Researcher: How does a nanobody grip a surface where greasy side chains, which favour burial, lie among polar groups that need water or a partner? The target is a polymerase nucleotidyl transferase domain-containing protein from Nitrobacteraceae.

Target sequence: MTDVADIPLQTLIGKLRELAPALRAAGVKRLHIFGSRARGDARPDSDLDVLVETTSREEAPRFDYFKVLHLIEDHVGVRVQISMRDLLKPRMAERIADDLIEVF

Starting nanobody: QVQLVESGGGMVQPGGSLRLSCAASGFTFSDYLMSWVRRAPGKGPEWVSYISDDSSTTDYADSVKGRFTISRDNAKNTLYLQMNSLKPEDTALYYCARFDNGYDIQRFDIWGQGTQVTVSS

A model of the two together, with the target as the first chain:
């Protein structure tokens, strides 16, 4: 596996933007990056942290957690940690707020 | 030891019903959102359903909505999946999974070993 700490942030953002149509089809309305890769202090084995705003229960297409995980990991080549905006607790929301980088 | 153990799988004809159970131990079950995930032969994992820690929120994949019901009993540390009107495409290994919605991270962090459901004539 490629050393993940060597992948430029702009390359990760570009790869994620390439997936936007597929991610929207899997129920992702908005996507941000946060965490160590957004801050620039990632280690080689750091996950790519993504924050997703998902379709609601009445919306289609319905959010498909594992499809989204599979799509992103296969395309970017690193482990991914998905956080869902609707489930963020206030302390976590505060902690990541300054790290957020909008992808789409 | 943190552990999830699924049971209740088996062979059933199309149209039949099964009830899956997941016994949790080694952690405060009532603090966690829980999920059922299935893996059909030759396919990746498919989310089936989840239930919030207090049961106030449930949700289902479109493929099972109206046929499956998730529930939990926090006093017994047990998660359930009632599966009705089973179809051959429901054939899969069904996993119980814990979703850690903590202050620092969200993830499916603990998985059982699965219980097999086979729907065939």
């Amino acid at each position: 596996m490629t050393d993940v700490a060597d992948i430029p942030l702009q390359t990760l953002i570009g790869k994620l933007r390439e997936l936007a149509p597929a991610l929207r089809a899997a129920g992702v309305k908005r996507l941000h990056i946060f965490g160590s890769r957004a801050r620039g202090d990632a280690r080689p084995d750091s996950d790519l942290d993504v924050l997703v705003e998902t379709t609601s229960r009445e919306e289609a297409p319905r959010f498909d957690y594992f499809k989204v995980l599979h799509l992103i990991e296969d395309h970017v080549g690193v482990r991914v940690q998905i956080s869902m905006r609707d489930l963020l607790k206030p302390r976590m929301a505060e902690r990541i707020a300054d790290d957020l980088i909008e992808v789409f | 030891q943190v552990q999830l153990v699924e049971s209740g799988g088996g062979m059933v004809q199309p149209g039949g019903s099964l009830r899956l159970s997941c016994a949790a131990s080694g952690f405060t079950f009532s603090d966690y959102l829980m999920s059922w995930v299935r893996r059909a032969p030759g396919k990746g994992p498919e989310w089936v359903s989840y239930i919030s820690d207090d049961s106030s929120t449930t949700d289902y994949a479109d493929s099972v909505k109206g046929r499956f019901t998730i529930s939990r009993d926090n006093a017994k540390n047990t998660l359930y999946l009632q599966m009705n009107s089973l179809k051959p495409e429901d054939t899969a290994l069904y996993y119980c999974a814990r979703f850690d919605n903590g202050y620092d991270i969200q993830r499916f962090d603990i998985w059982g070993q699965g219980t097999q459901v086979t729907v065939s004539s």

Modeller: All structures and binding effects here are computed predictions, not experimental findings. Numbering runs sequentially along each chain, without an antibody scheme.

Researcher: Is L33→I, in the binder's CDR1, likely to harm binding?

Modeller: No, it is predicted to help greatly, and this variant becomes the working design. The start has no reliable pose, whereas I33 rests against target L87. Branching nearer the backbone may suit that hydrophobic contact.

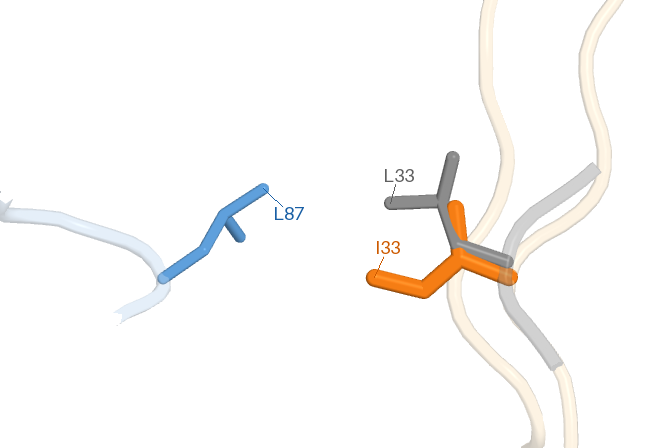
L33→I beside target L87, with the old side chain gray, the new one orange and target residues blue. Throughout, dashed lines are the polar contacts of just the one model drawn; only those that persist from model to model count as bonds in the text.

Researcher: How does I105→V, in CDR3, affect the bound state?

Modeller: Its predicted stability is about the same, so I105 stays. Both side chains lie against target Q81, suggesting that isoleucine's extra carbon adds little.

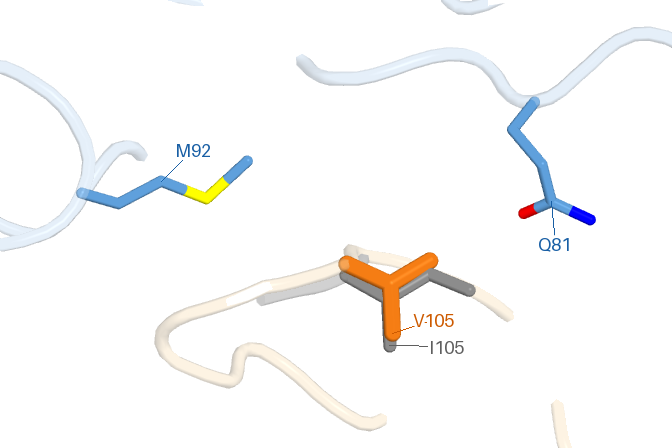
I105→V with target Q81 and M92.

Researcher: Summarise the binding consequence of I105→G.

Modeller: Enhanced predicted binding, and the mutation is kept. Glycine only grazes target Q81, S83 and M92. Binder N101 gains contact with target K89, while binder Q106 loses its backbone hydrogen bond to target Q81 and binder W111 leaves target F66. Glycine may let the loop settle in a way that branched residues resist.

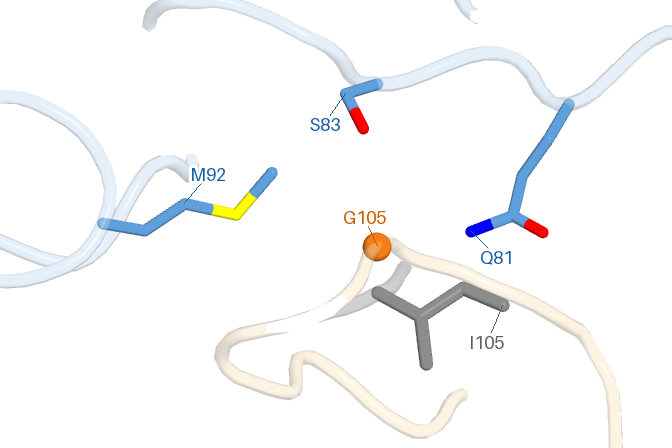
I105→G with target Q81, S83 and M92.

Researcher: Is F99→S, in CDR3, likely to be harmful?

Modeller: Yes, severely, in the prediction. F99 presses on target L87, and serine leaves no dependable pose. A small polar group probably cannot replace that hydrophobic surface.

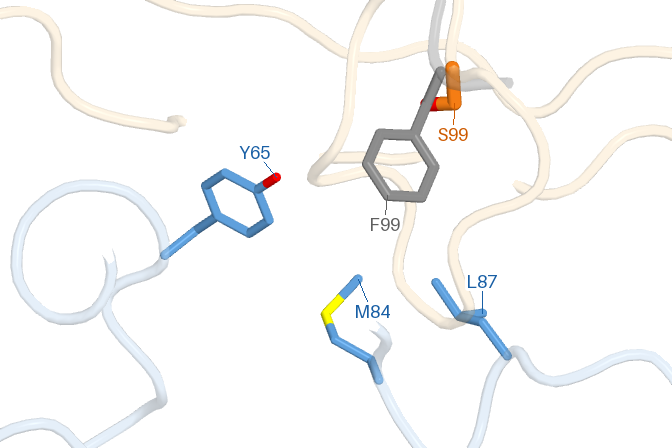
F99→S laid onto the earlier design's pose, with target Y65, M84 and L87.

Researcher: What does S52→T, in CDR2, do to the bound state?

Modeller: It is predicted to stabilise it, and joins the working design. Serine makes no lasting target contact and threonine merely brushes target L87, so the contacts hardly explain the gain.

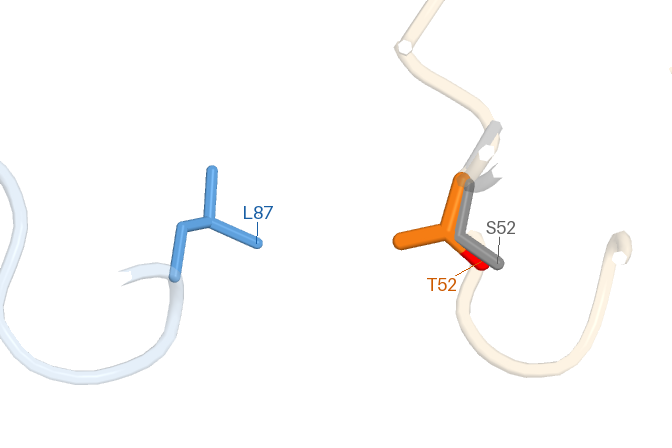
S52→T with target L87.

Researcher: What is the binding consequence of I33→Y?

Modeller: Greatly reduced predicted binding. Tyrosine still meets target L87, and binder Q106 gains a backbone hydrogen bond to target S83. The contacts do not explain the loss, though the ring may be too bulky here.

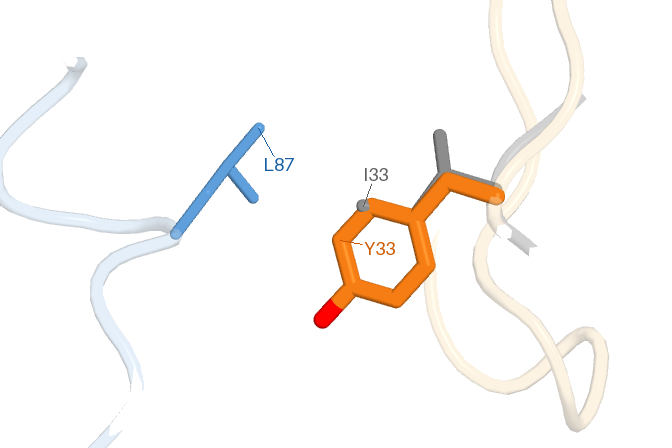
I33→Y with target L87.

Researcher: Is Q106→S, in CDR3, likely to hurt?

Modeller: Yes, a large loss is expected. Glutamine lies against target S83 and hydrogen-bonds to the backbone of target M84. Serine keeps the S83 contact and adds a backbone bond there, but seems too short to reach M84. Binder D104 also loses its backbone bond to target Q81.

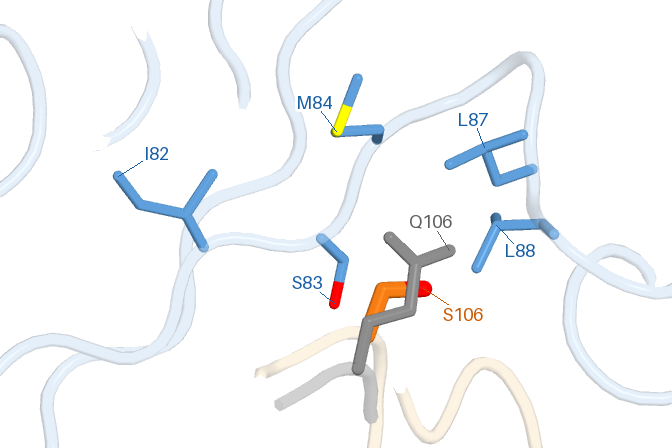
Q106→S with target I82, S83, M84, L87 and L88.

Researcher: How would you characterise the bound state with Q106→W?

Modeller: Strongly destabilised in the model, with no convincing pose. The rigid indole probably cannot reproduce glutamine's hydrogen bond to target M84.

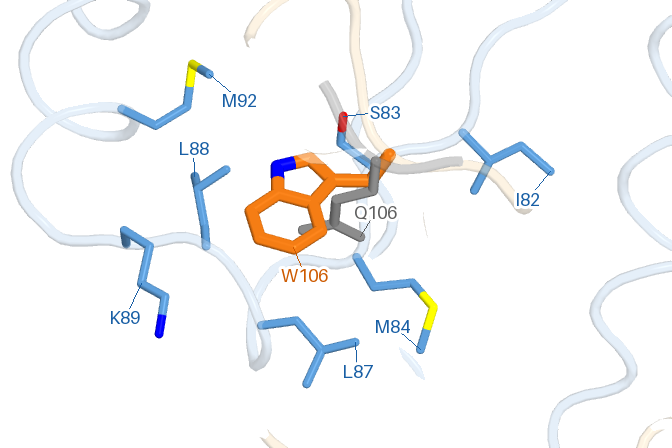
Q106→W with target I82, S83, M84, L87, L88, K89 and M92.

Researcher: Summarise the effect of N101→Y, in CDR3.

Modeller: Much weaker predicted binding. Asparagine nestles against target L87 and K89, hydrogen-bonding to the L87 backbone and, through its own backbone, to K89. Tyrosine gives no reliable pose, suggesting that this close polar fit cannot take a ring.

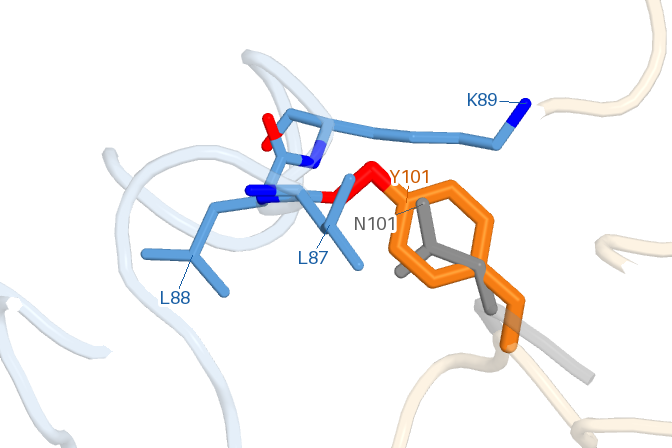
N101→Y with target L87, L88 and K89.

Researcher: Is F99→P likely to harm binding?

Modeller: Yes, the predicted harm is large. In the working design F99 touches target Y65 and L87, and with proline no clear pose emerges. Like serine, proline removes the aromatic surface, and it may also distort the loop.

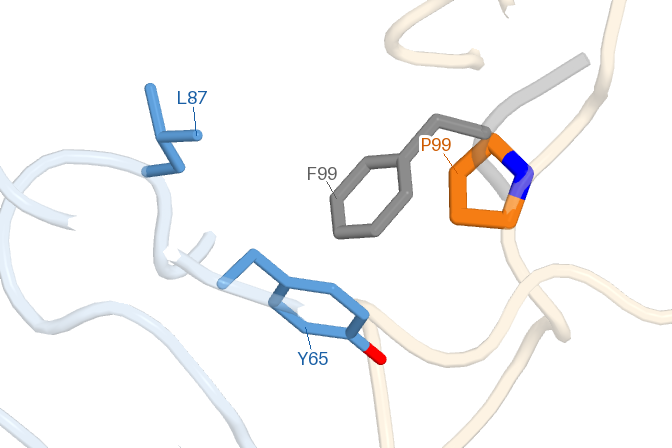
F99→P with target Y65 and L87.

Researcher: How does F108→Y, in CDR3, affect the bound state?

Modeller: It is predicted to be greatly destabilised. Either ring contacts target Y65 and F66, but binder W47 loses target Y65 and M84, and binder D62 loses target R62, although binder Y103 gains target K89. Accommodating the hydroxyl may disturb the neighbouring framework contacts.

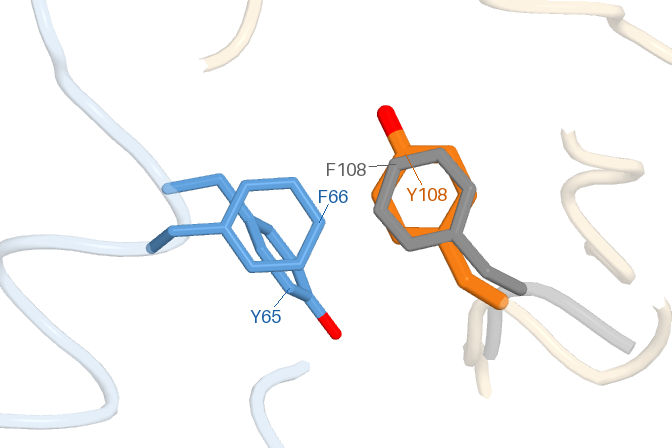
F108→Y with target Y65 and F66.

Researcher: What does T58→E, in CDR2, mean for binding?

Modeller: Essentially unaltered predicted binding, so T58 stays. Both residues only skim target R57, and glutamate forms no salt bridge with it. Binder Q106 gains a backbone bond to target S83, without evident benefit.

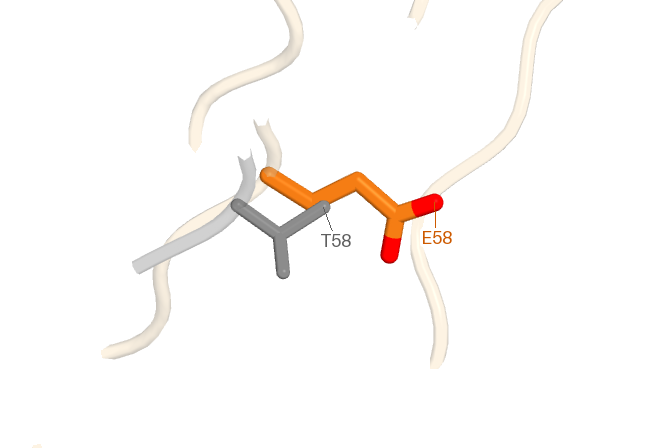
T58→E, with no target residue close enough to be drawn.

Researcher: Is Q106→M likely to be harmful?

Modeller: Yes, computed binding falls sharply. Methionine touches target S83, M84, L87 and L88, but the hydrogen bond to M84 goes, as does binder D104's bond to target Q81. Broader greasy contact apparently cannot replace the amide.

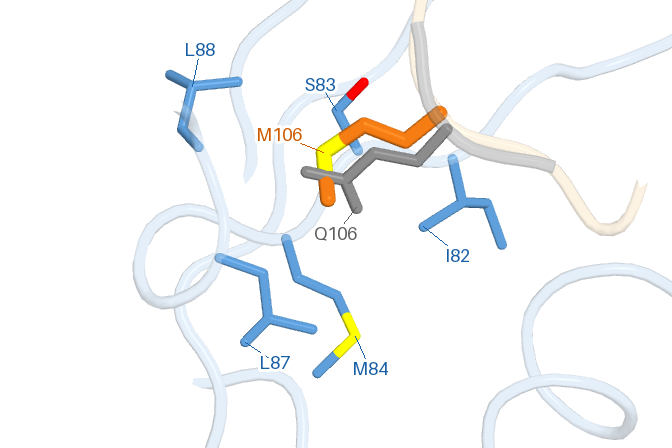
Q106→M with target I82, S83, M84, L87 and L88.

Researcher: What is the impact of Q106→F on the bound state?

Modeller: Severe predicted destabilisation, leaving no trustworthy pose. A phenyl ring cannot hydrogen-bond to the backbone of target M84, which again points to a need for glutamine's polar tip.

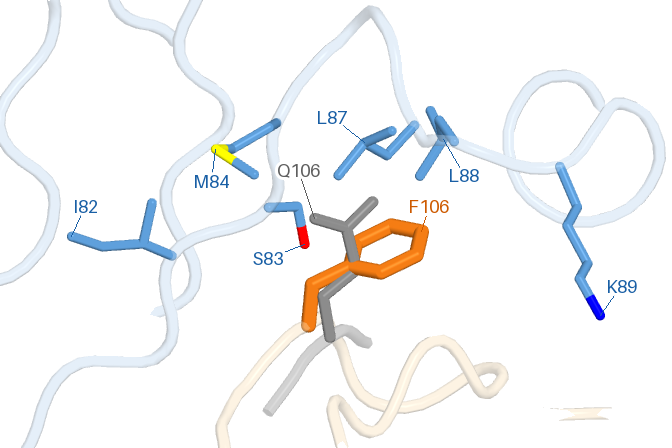
Q106→F with target I82, S83, M84, L87, L88 and K89.

Researcher: Summarise the consequence of F108→T.

Modeller: Greatly reduced modelled binding. Threonine gives up target Y65 and F66, scarcely reaching target Q81, and the pose shifts. Binder D53 gains a salt bridge to target K89, and binder N101 moves from K89 to target S83 and M84. Binder Y103 and D104 lose target R91 and Q81, respectively. The phenyl ring probably helps hold the orientation.

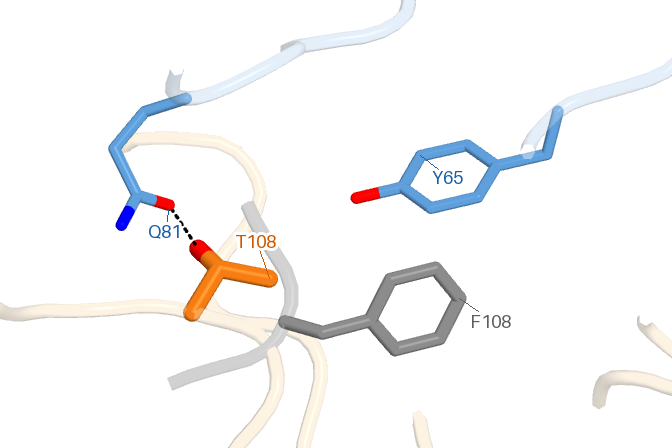
F108→T with target Y65 and Q81, the old binder laid onto the new pose.

Researcher: Is T58→V likely to hurt?

Modeller: No, it is predicted to be neutral, and is not kept. A glancing contact with target R57 becomes a hydrogen bond from valine's backbone, but the side chain seems to matter little.

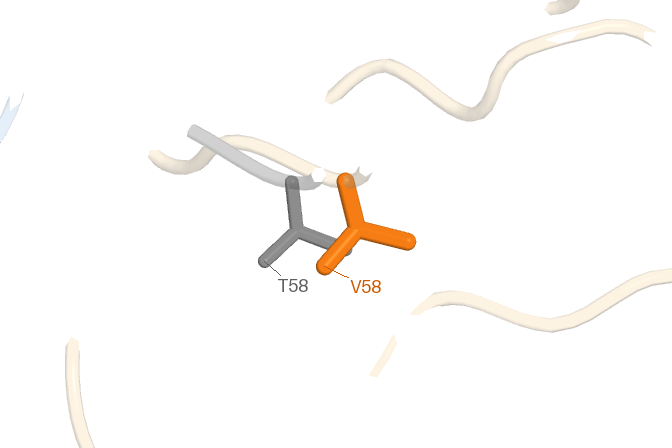
T58→V, with no target residue near enough to be drawn.

Researcher: How does the bound state respond to N101→W?

Modeller: It is heavily destabilised in the prediction, with no settled pose. Tryptophan is probably too large for asparagine's place against target L87 and K89.

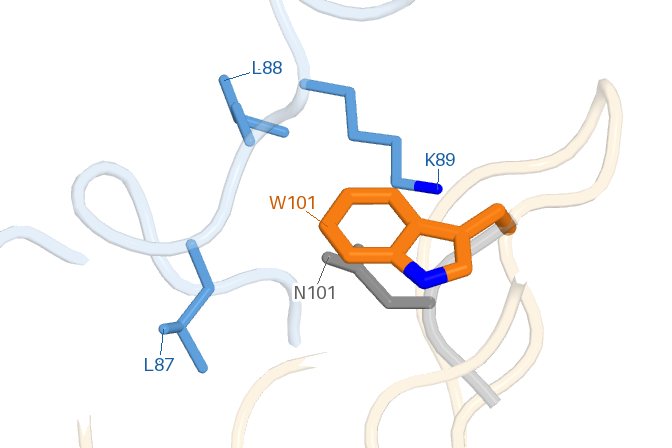
N101→W with target L87, L88 and K89.

Researcher: And the binding consequence of N101→F?

Modeller: Far weaker predicted binding, again without a dependable pose. The amide that bonds to target L87 goes as bulk arrives, so either change could be responsible.

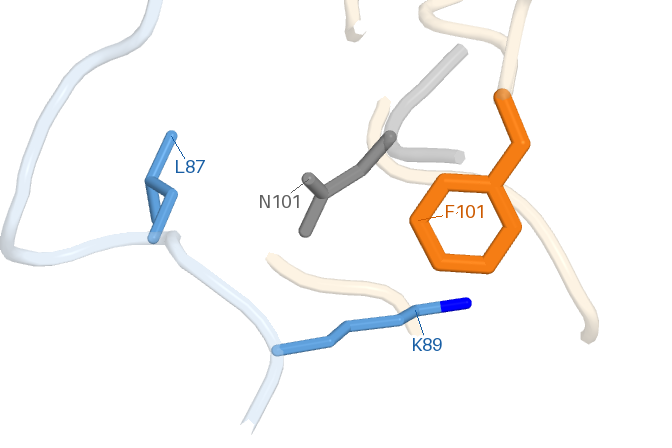
N101→F laid onto the earlier design's pose, with target L87 and K89.

Researcher: Is D59→Y, in CDR2, likely to harm binding?

Modeller: No, it is expected to be neutral, so D59 stays. Aspartate contacts target R57 and forms a salt bridge with target R62. Tyrosine instead hydrogen-bonds to the backbone of target F63, perhaps an even trade.

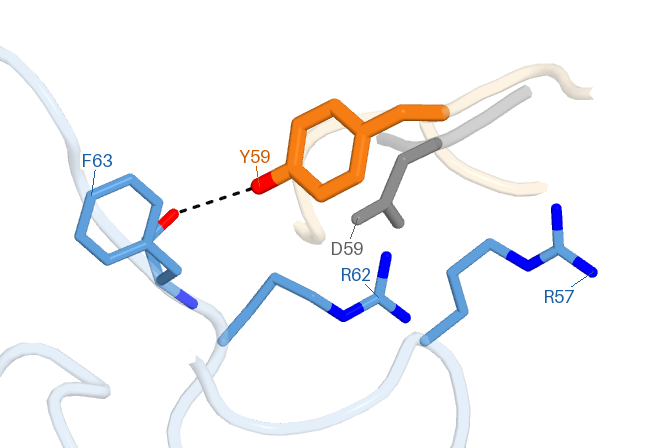
D59→Y with target R57, R62 and F63.

Researcher: Which design comes out best overall?

Modeller: The one carrying L33→I, S52→T and I105→G. It is predicted to bind far better than the start, with moderate confidence in its interface.

Final sequence: QVQLVESGGGMVQPGGSLRLSCAASGFTFSDYIMSWVRRAPGKGPEWVSYITDDSSTTDYADSVKGRFTISRDNAKNTLYLQMNSLKPEDTALYYCARFDNGYDGQRFDIWGQGTQVTVSS

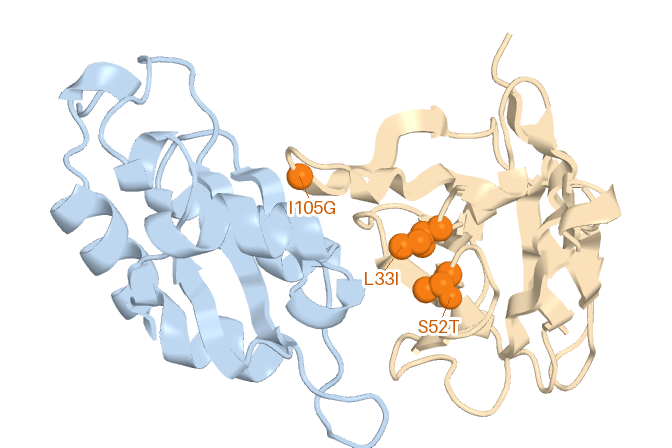
The final complex, with the target pale blue, the binder pale orange and the side chains that differ from the start as orange spheres.

Researcher: What does this target want from a binder?

Modeller: The predictions favour closely fitted hydrophobic cover for target Y65, F66 and L87. That means isoleucine at binder position 33 and phenylalanine at 99 and 108. Binder V37, P45, W47, Y50 and W111 also line this patch, though no variant tests them.

They also favour amides at binder N101 and Q106, which hydrogen-bond to the target's backbone, along with glycine at 105 and threonine at 52. Binder positions 58 and 59 tolerate the replacements tried.

They argue against aromatics at binder positions 101 and 106, serine or methionine at 106, tyrosine at 33 or 108, and removing the ring at 99 or 108.